The target is a VOC domain-containing protein from Actinomycetota: MKLQHVTVPIPHDGGDAARAFYGGLLGLEERDVLPALDPSRFIWFRVGGERELHLMLTDEPPPERPHFCLVTETLEEHAALRARLEGSGVATRDGTQLVGRLRFTCRDPFGNLIELAHLLD

The starting binder is a nanobody, numbered sequentially along its chain: QVQLQESGGGLVQAGGSLRLSCAASGTISKFNFIGWYRQAPGKERELVAGIFRDGTKFYADSVKSRFTISRDNAKNTVYLQMNSLKPEDTAVYYCAALEFGPDRRKYWGQGTQVTVSS

Modelled complex:
Amino acid sequence: MKLQHVTVPIPHDGGDAARAFYGGLLGLEERDVLPALDPSRFIWFRVGGERELHLMLTDEPPPERPHFCLVTETLEEHAALRARLEGSGVATRDGTQLVGRLRFTCRDPFGNLIELAHLLD
Amino acid sequence: QVQLQESGGGLVQAGGSLRLSCAASGTISKFNFIGWYRQAPGKERELVAGIFRDGTKFYADSVKSRFTISRDNAKNTVYLQMNSLKPEDTAVYYCAALEFGPDRRKYWGQGTQVTVSS
């Protein structure tokens, strides 16, 4: 089996900030929500190939420690992304040092924890 | 408290150009994101272009190469230069200034109509 998507919560009024952050700052491509679903309740982003990040508009708060990881294609992209996040006023934190992986975390505008990494072979 | 006022909308023929301005009543350099959203009748509001605190720019694919966003911090103003306009660009254009984080402060302008005739 393969991971096809993950879903994270955002507040009902969070769509504009979510598009600025995930679409603008992270550079993810927004996708149409399937016709059977209410587009006022979901925002979907493509994440590499056929995978998706789903944002669910809900009253549920973001979890504190559960998170997902996005990887960059190049080391240069990883460093530029961190600088862009910090320069835009988004705090980042170093992750535990792992062999073969550079990583840091940040939170989206709503508090969802995100790991951003570059895999070194 | 920041107030945003859009200007520069109007009626223009396809292929024409307009320059939108968003004047803020206060300092804009503190916002994580300042951008232009648009809403056509019967459609959801979409993000068109934006500028991040560090000056990084974003453009929706539908407007790439045709629209240019710029910022003048001294004048507390953000501009959207719209070239090669198409009828599908017809919408009310809104300026927004966003703070990310727990408070998630958002400020919206009143909107300016852009109508592109064929």

The site spans two target helices, one carrying Asp16, Ala20, Gly24 and Leu25, the other Arg84, Gly87 and Ser88. Nearby loops add Val90, Pro109 and Phe110. The nanobody meets this surface with its three variable loops (CDRs) and part of its framework. All structures and binding outcomes here are computed, not measured. Each design swaps binder residues in the template, the best design so far.

## Design 1: positions 53 and 58

Binder Arg53 rests against target Ser88, and Phe58 covers target Gly23 and Gly24. What does swapping arginine 53 to lysine and phenylalanine 58 to leucine do to binding?

Result: Predicted binding weakens sharply, with no reliable pose. A flat ring may suit the exposed glycine backbone better than leucine, though either swap could be responsible.

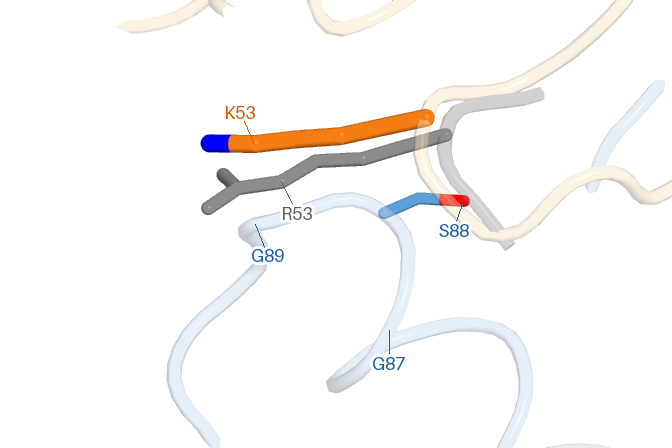
Arginine 53 to lysine near target Gly87, Ser88 and Gly89, with the old side chain gray, the new orange and the target blue. Here and below, any dashes link polar atoms that lie close in one sampled model; only those that persist from model to model count as bonds in the text.

## Design 2: positions 58 and 104

Binder Phe58 covers the target's glycine pair, while Arg104 touches target Pro11, Pro109 and Phe110. Are phenylalanine 58 to tyrosine and arginine 104 to proline worth trying?

Result: Probably not; binding is predicted to fall steeply, and the binder's placement becomes uncertain. Proline may distort CDR3, or the added hydroxyl may fit poorly.

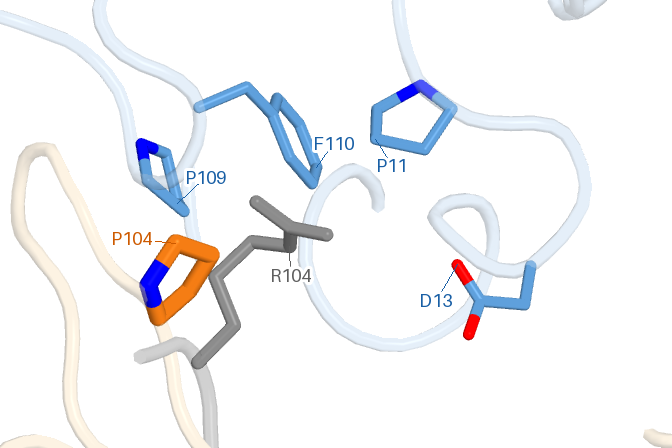
Arginine 104 to proline near target Pro11, Pro109 and Phe110.

## Design 3: positions 52, 54 and 58

Binder Phe52 sits among target Ala20, Gly24, Leu25 and Ser88; Asp54 touches target Gly87, and Phe58 the glycine pair. Would phenylalanine 52 to tyrosine, aspartate 54 to proline and phenylalanine 58 to tryptophan beat the template?

Result: No, the template is predicted to bind far better. No convincing complex emerges, perhaps because the larger side chains crowd the helix.

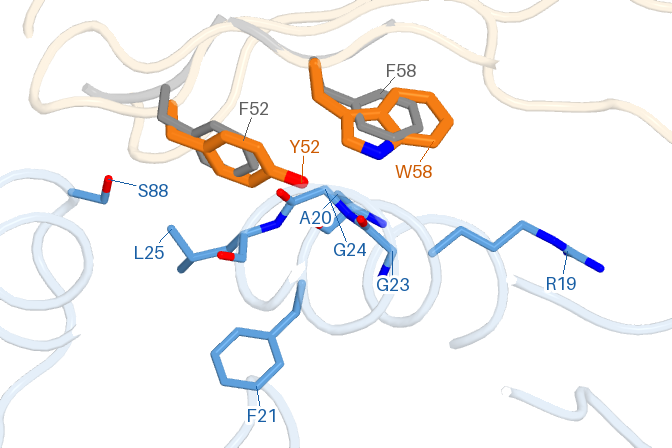
Phenylalanine 52 to tyrosine and phenylalanine 58 to tryptophan, overlaid on the template's pose near target Gly23, Gly24 and Leu25.

## Design 4: positions 52 and 100

Binder Phe52 lies between the target helices, and Phe100 contacts target Ala20, Phe21, Val90 and Pro109. Does binding survive phenylalanine 52 to tyrosine and phenylalanine 100 to isoleucine intact?

Result: No, modelled binding drops heavily, leaving no trustworthy pose. Both swaps may disturb nonpolar packing, one adding a hydroxyl and the other removing a ring.

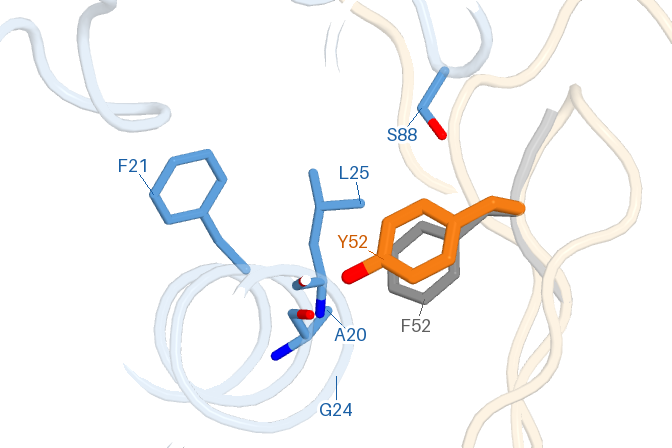
Phenylalanine 52 to tyrosine, overlaid on the template's pose near target Ala20, Gly24 and Leu25.

## Design 5: positions 52, 101 and 104

Binder Phe52 touches both target helices, Gly101 forms a backbone hydrogen bond with target Pro109, and Arg104 leans on that proline. Would you regret ordering phenylalanine 52 to arginine, glycine 101 to leucine and arginine 104 to glutamine?

Result: Probably; predicted binding gets much worse. Burying a charge at 52 is one plausible cause, but there is no dependable structure to check.

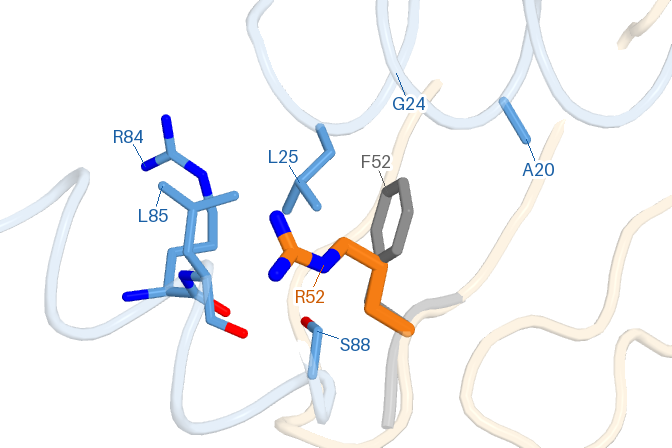
Phenylalanine 52 to arginine, overlaid on the template's pose near target Leu25, Arg84 and Ser88.

## Design 6: positions 32 and 98

Binder Asn32 hydrogen-bonds to the backbone of target Ser88, and Leu98 touches target Ala17. What do asparagine 32 to serine and leucine 98 to phenylalanine do to binding?

Result: They strengthen predicted binding, and both enter the template. Ser32 keeps the hydrogen bond, while Phe98 spreads across target Asp16, Ala17 and Ala20. Among other shifts, binder Arg45 gains a salt bridge to target Asp16, and Arg104 replaces Gly101 in bonding to target Pro109's backbone. Broader helix coverage may help, although neither swap is tested alone.

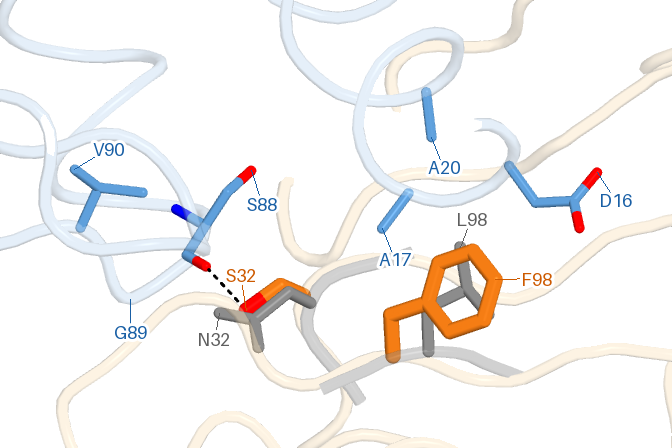
Leucine 98 to phenylalanine and asparagine 32 to serine near target Asp16, Ala17, Ala20 and Ser88.

## Design 7: positions 33, 52 and 53

Binder Phe33 and Phe52 share target Ala20, while Arg53 meets target Gly87 and Ser88. Are phenylalanine 33 to leucine, phenylalanine 52 to tryptophan and arginine 53 to lysine worthwhile?

Result: Probably not; a large loss is predicted, with no settled pose. Each swap keeps its chemical class, which suggests that shape matters here.

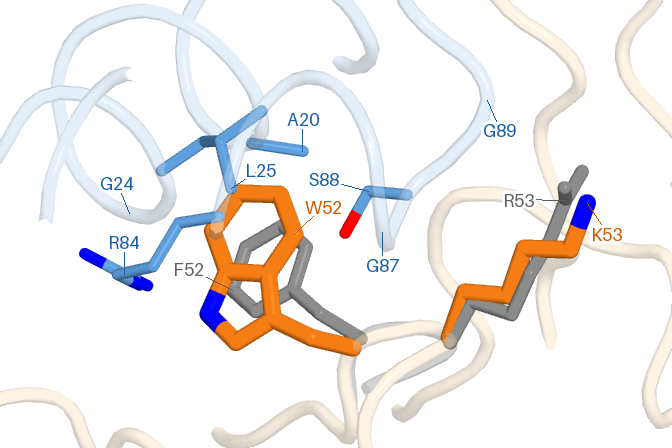
Phenylalanine 52 to tryptophan and arginine 53 to lysine, overlaid on the template's pose near target Leu25, Gly87 and Ser88.

## Design 8: positions 100 and 104

Binder Phe100 nestles among target Ala20, Phe21, Leu25, Val90 and Pro109, and Arg104 bonds to that proline's backbone. Would phenylalanine 100 to leucine with arginine 104 to isoleucine be preferred over the template?

Result: No, the template binds far better in the prediction, and the variant cannot be placed reliably. Leucine may underfill the ring's hydrophobic pocket.

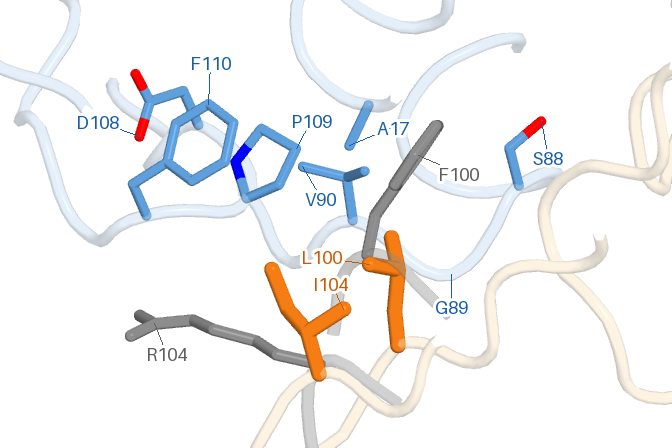
Phenylalanine 100 to leucine and arginine 104 to isoleucine, overlaid on the template's pose near target Val90, Pro109 and Phe110.

## Design 9: positions 52, 56 and 104

Binder Phe52 contacts target Ala20, Gly24 and Leu25; Thr56 touches target Arg84; Arg104 holds target Pro109. Does binding survive phenylalanine 52 to leucine, threonine 56 to serine and arginine 104 to leucine intact?

Result: No, it is predicted to weaken. Leu52 loses target Ala20, and Leu104 only grazes target Ala17 and Pro109. Target Arg84 gains a hydrogen bond from Ser56 and a salt bridge from Asp54, apparently too little to offset the looser packing.

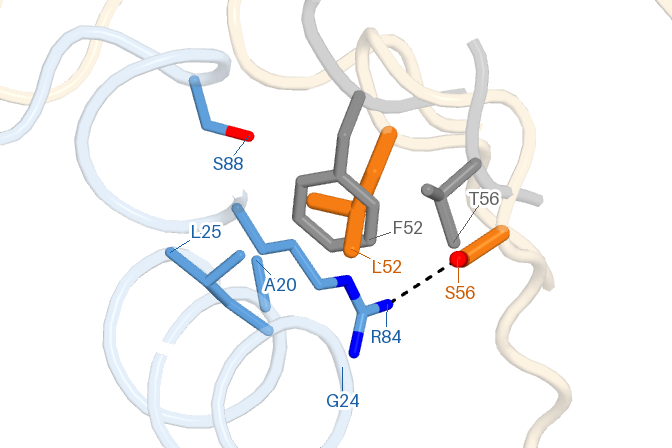
Phenylalanine 52 to leucine and threonine 56 to serine near target Ala20, Leu25 and Arg84.

## Design 10: positions 53, 56 and 100

Binder Arg53 meets target Gly87 and Ser88, Thr56 touches target Arg84, and Phe100 fills the hydrophobic pocket. Would you regret arginine 53 to valine, threonine 56 to serine and phenylalanine 100 to leucine?

Result: Probably; computed binding is much worse, without a credible pose. Losing the Phe100 ring is again a suspect, though other swaps accompany it.

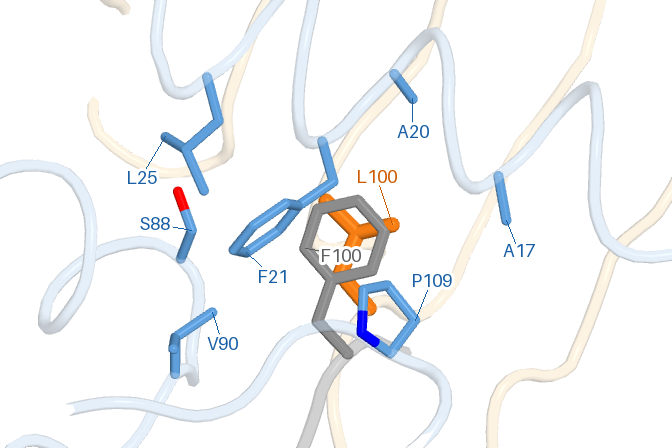
Phenylalanine 100 to leucine near target Phe21, Leu25, Val90 and Pro109.

## Design 11: positions 33 and 54

Binder Phe33 rests on target Ala20, while Asp54 just brushes target Arg84, Gly87 and Ser88. What do phenylalanine 33 to leucine and aspartate 54 to serine do to binding?

Result: They greatly weaken predicted binding and leave the pose unresolved. The lost ring, the lost charge or both could matter.

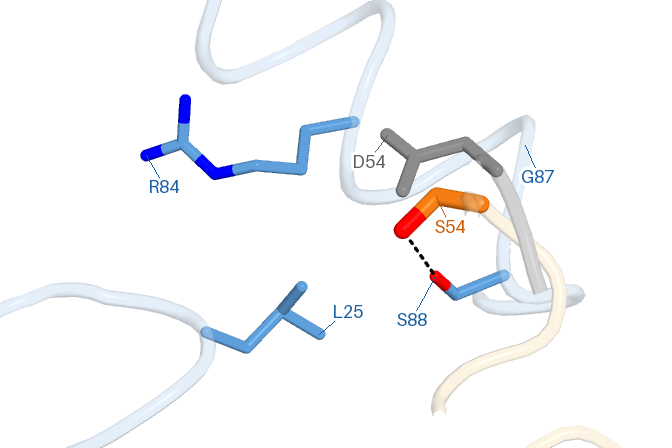
Aspartate 54 to serine near target Arg84, Gly87 and Ser88.

## Design 12: position 54

Binder Asp54 makes only glancing contact around target Arg84. Is aspartate 54 to asparagine worth trying alone?

Result: Probably not; binding is predicted to fall sharply, with no clear pose. Those light contacts do not explain the loss. Asparagine is similar in size but neutral, so attraction to the positive Arg84 may matter. Proline and serine also remove that charge.

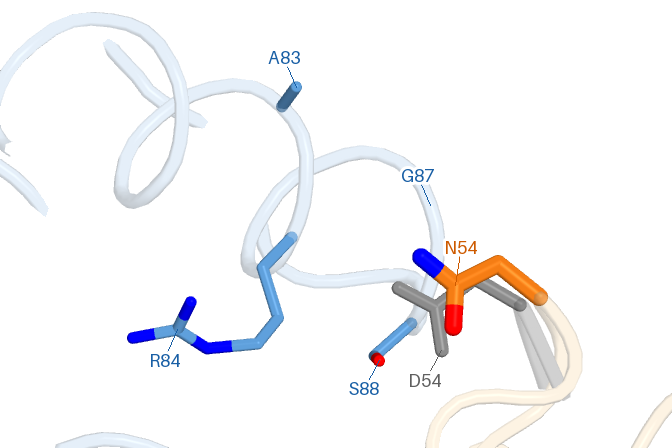
Aspartate 54 to asparagine near target Arg84, Gly87 and Ser88.

## Design 13: position 104

Binder Arg104 lies against target Pro109 and hydrogen-bonds to its backbone. Would arginine 104 to leucine be preferred over the template?

Result: Yes, it is predicted to bind far better and becomes the template. Leu104 gives up the hydrogen bond but settles against target Ala17, Pro109 and Phe110, a nonpolar patch that probably suits it better than a charge. The companion swaps in design 9 apparently mask this benefit, and isoleucine in design 8 is likewise hard to judge.

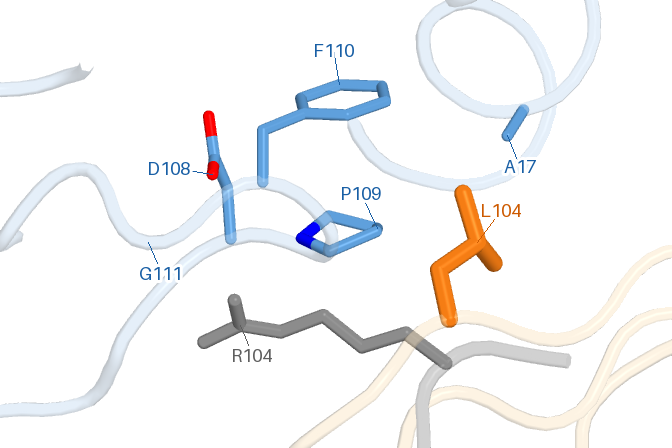
Arginine 104 to leucine near target Ala17, Pro109 and Phe110.

## Design 14: positions 34, 56 and 99

Binder Thr56 touches target Arg84, while Ile34 and Glu99 make no consistent target contact. Does binding survive isoleucine 34 to valine, threonine 56 to serine and glutamate 99 to isoleucine intact?

Result: Yes, and it is predicted to improve, so all three join the template. Ser56 hydrogen-bonds to target Arg84, which may help. Val34 and Ile99 still lack steady contact but could influence loop shape, so the credit remains unassigned.

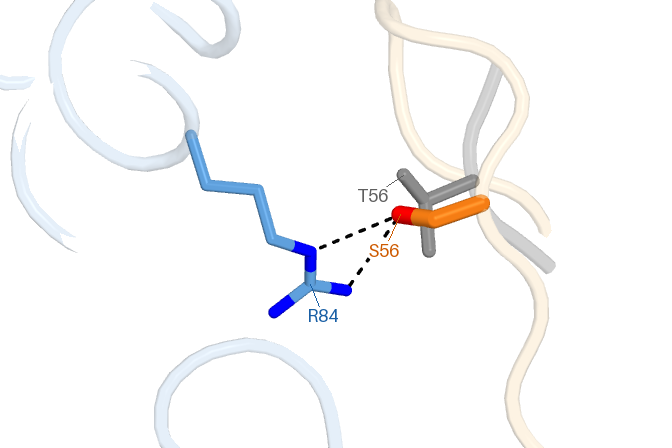
Threonine 56 to serine beside target Arg84.

## Design 15: position 101

Binder Gly101 scarcely reaches target Gly89. Would you regret ordering glycine 101 to arginine?

Result: Not really; predicted binding is about unchanged, and the template keeps glycine. Arg101 contacts target Val90 and Arg107 and bonds to target Asp108's backbone. Salt bridges elsewhere rearrange, possibly cancelling the gain.

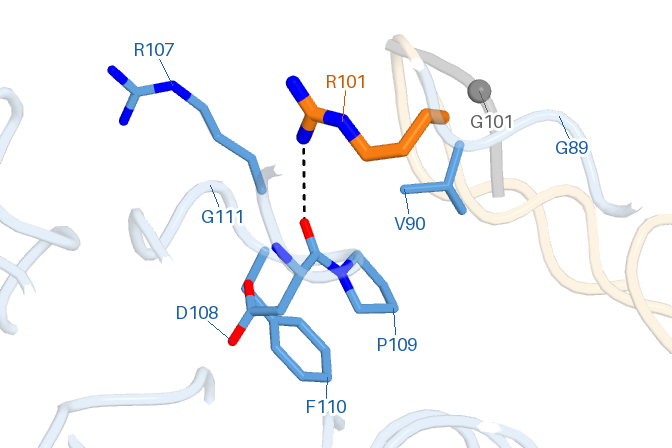
Glycine 101 to arginine near target Val90, Arg107 and Asp108.

## Design 16: positions 53, 54 and 104

Binder Arg53 now bonds to the backbone of target Gly87 and Ser88, Asp54 pairs with target Arg84, and Leu104 covers the nonpolar patch. What do arginine 53 to alanine, aspartate 54 to asparagine and leucine 104 to aspartate do to binding?

Result: They weaken modelled binding severely, and no reliable complex appears. Lost polar anchors and a charge facing nonpolar surface are both plausible causes.

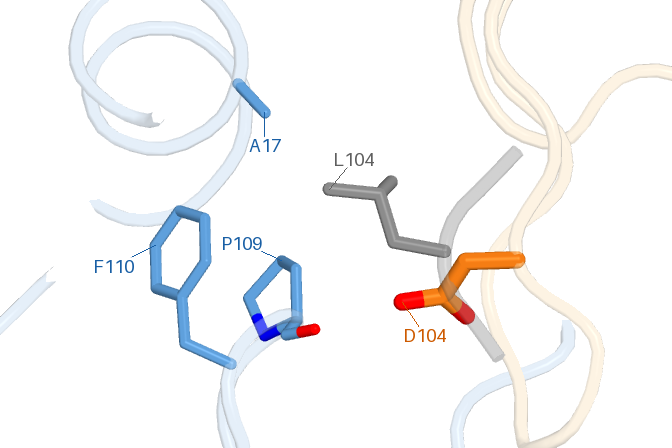
Leucine 104 to aspartate, overlaid on the template's pose near target Ala17, Pro109 and Phe110.

## What this target wants

Design 14 is the best overall, predicted to bind far better than the start. It carries the new Ser32, Val34, Ser56, Phe98, Ile99 and Leu104.

Its sequence is: QVQLQESGGGLVQAGGSLRLSCAASGTISKFSFVGWYRQAPGKERELVAGIFRDGSKFYADSVKSRFTISRDNAKNTVYLQMNSLKPEDTAVYYCAAFIFGPDLRKYWGQGTQVTVSS

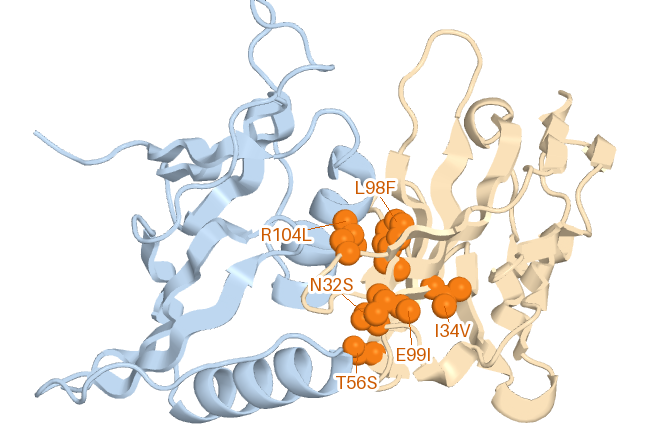
The final complex, with the target pale blue, the binder pale orange and the changed side chains as orange spheres.

The predictions favor a hydrophobic center: binder phenylalanines at 33, 52, 58 and 98 over the target's alanine- and glycine-rich helix, Phe100 in the neighboring pocket, and leucine at 104 against target Pro109 and Phe110. Around it, they favor polar anchors: binder Ser32 and Arg53 on the backbone around target Ser88, Asp54 and Ser56 facing target Arg84, and Arg45 and Lys106 pairing with target Asp16 and Asp13.

Single swaps give the firmest support to Leu104 and Asp54. The predictions argue against neutralizing 54 or placing a charge at 104. They also discourage replacing Arg53 or the rings at 33, 52, 58 and 100, although that evidence comes only from combined swaps.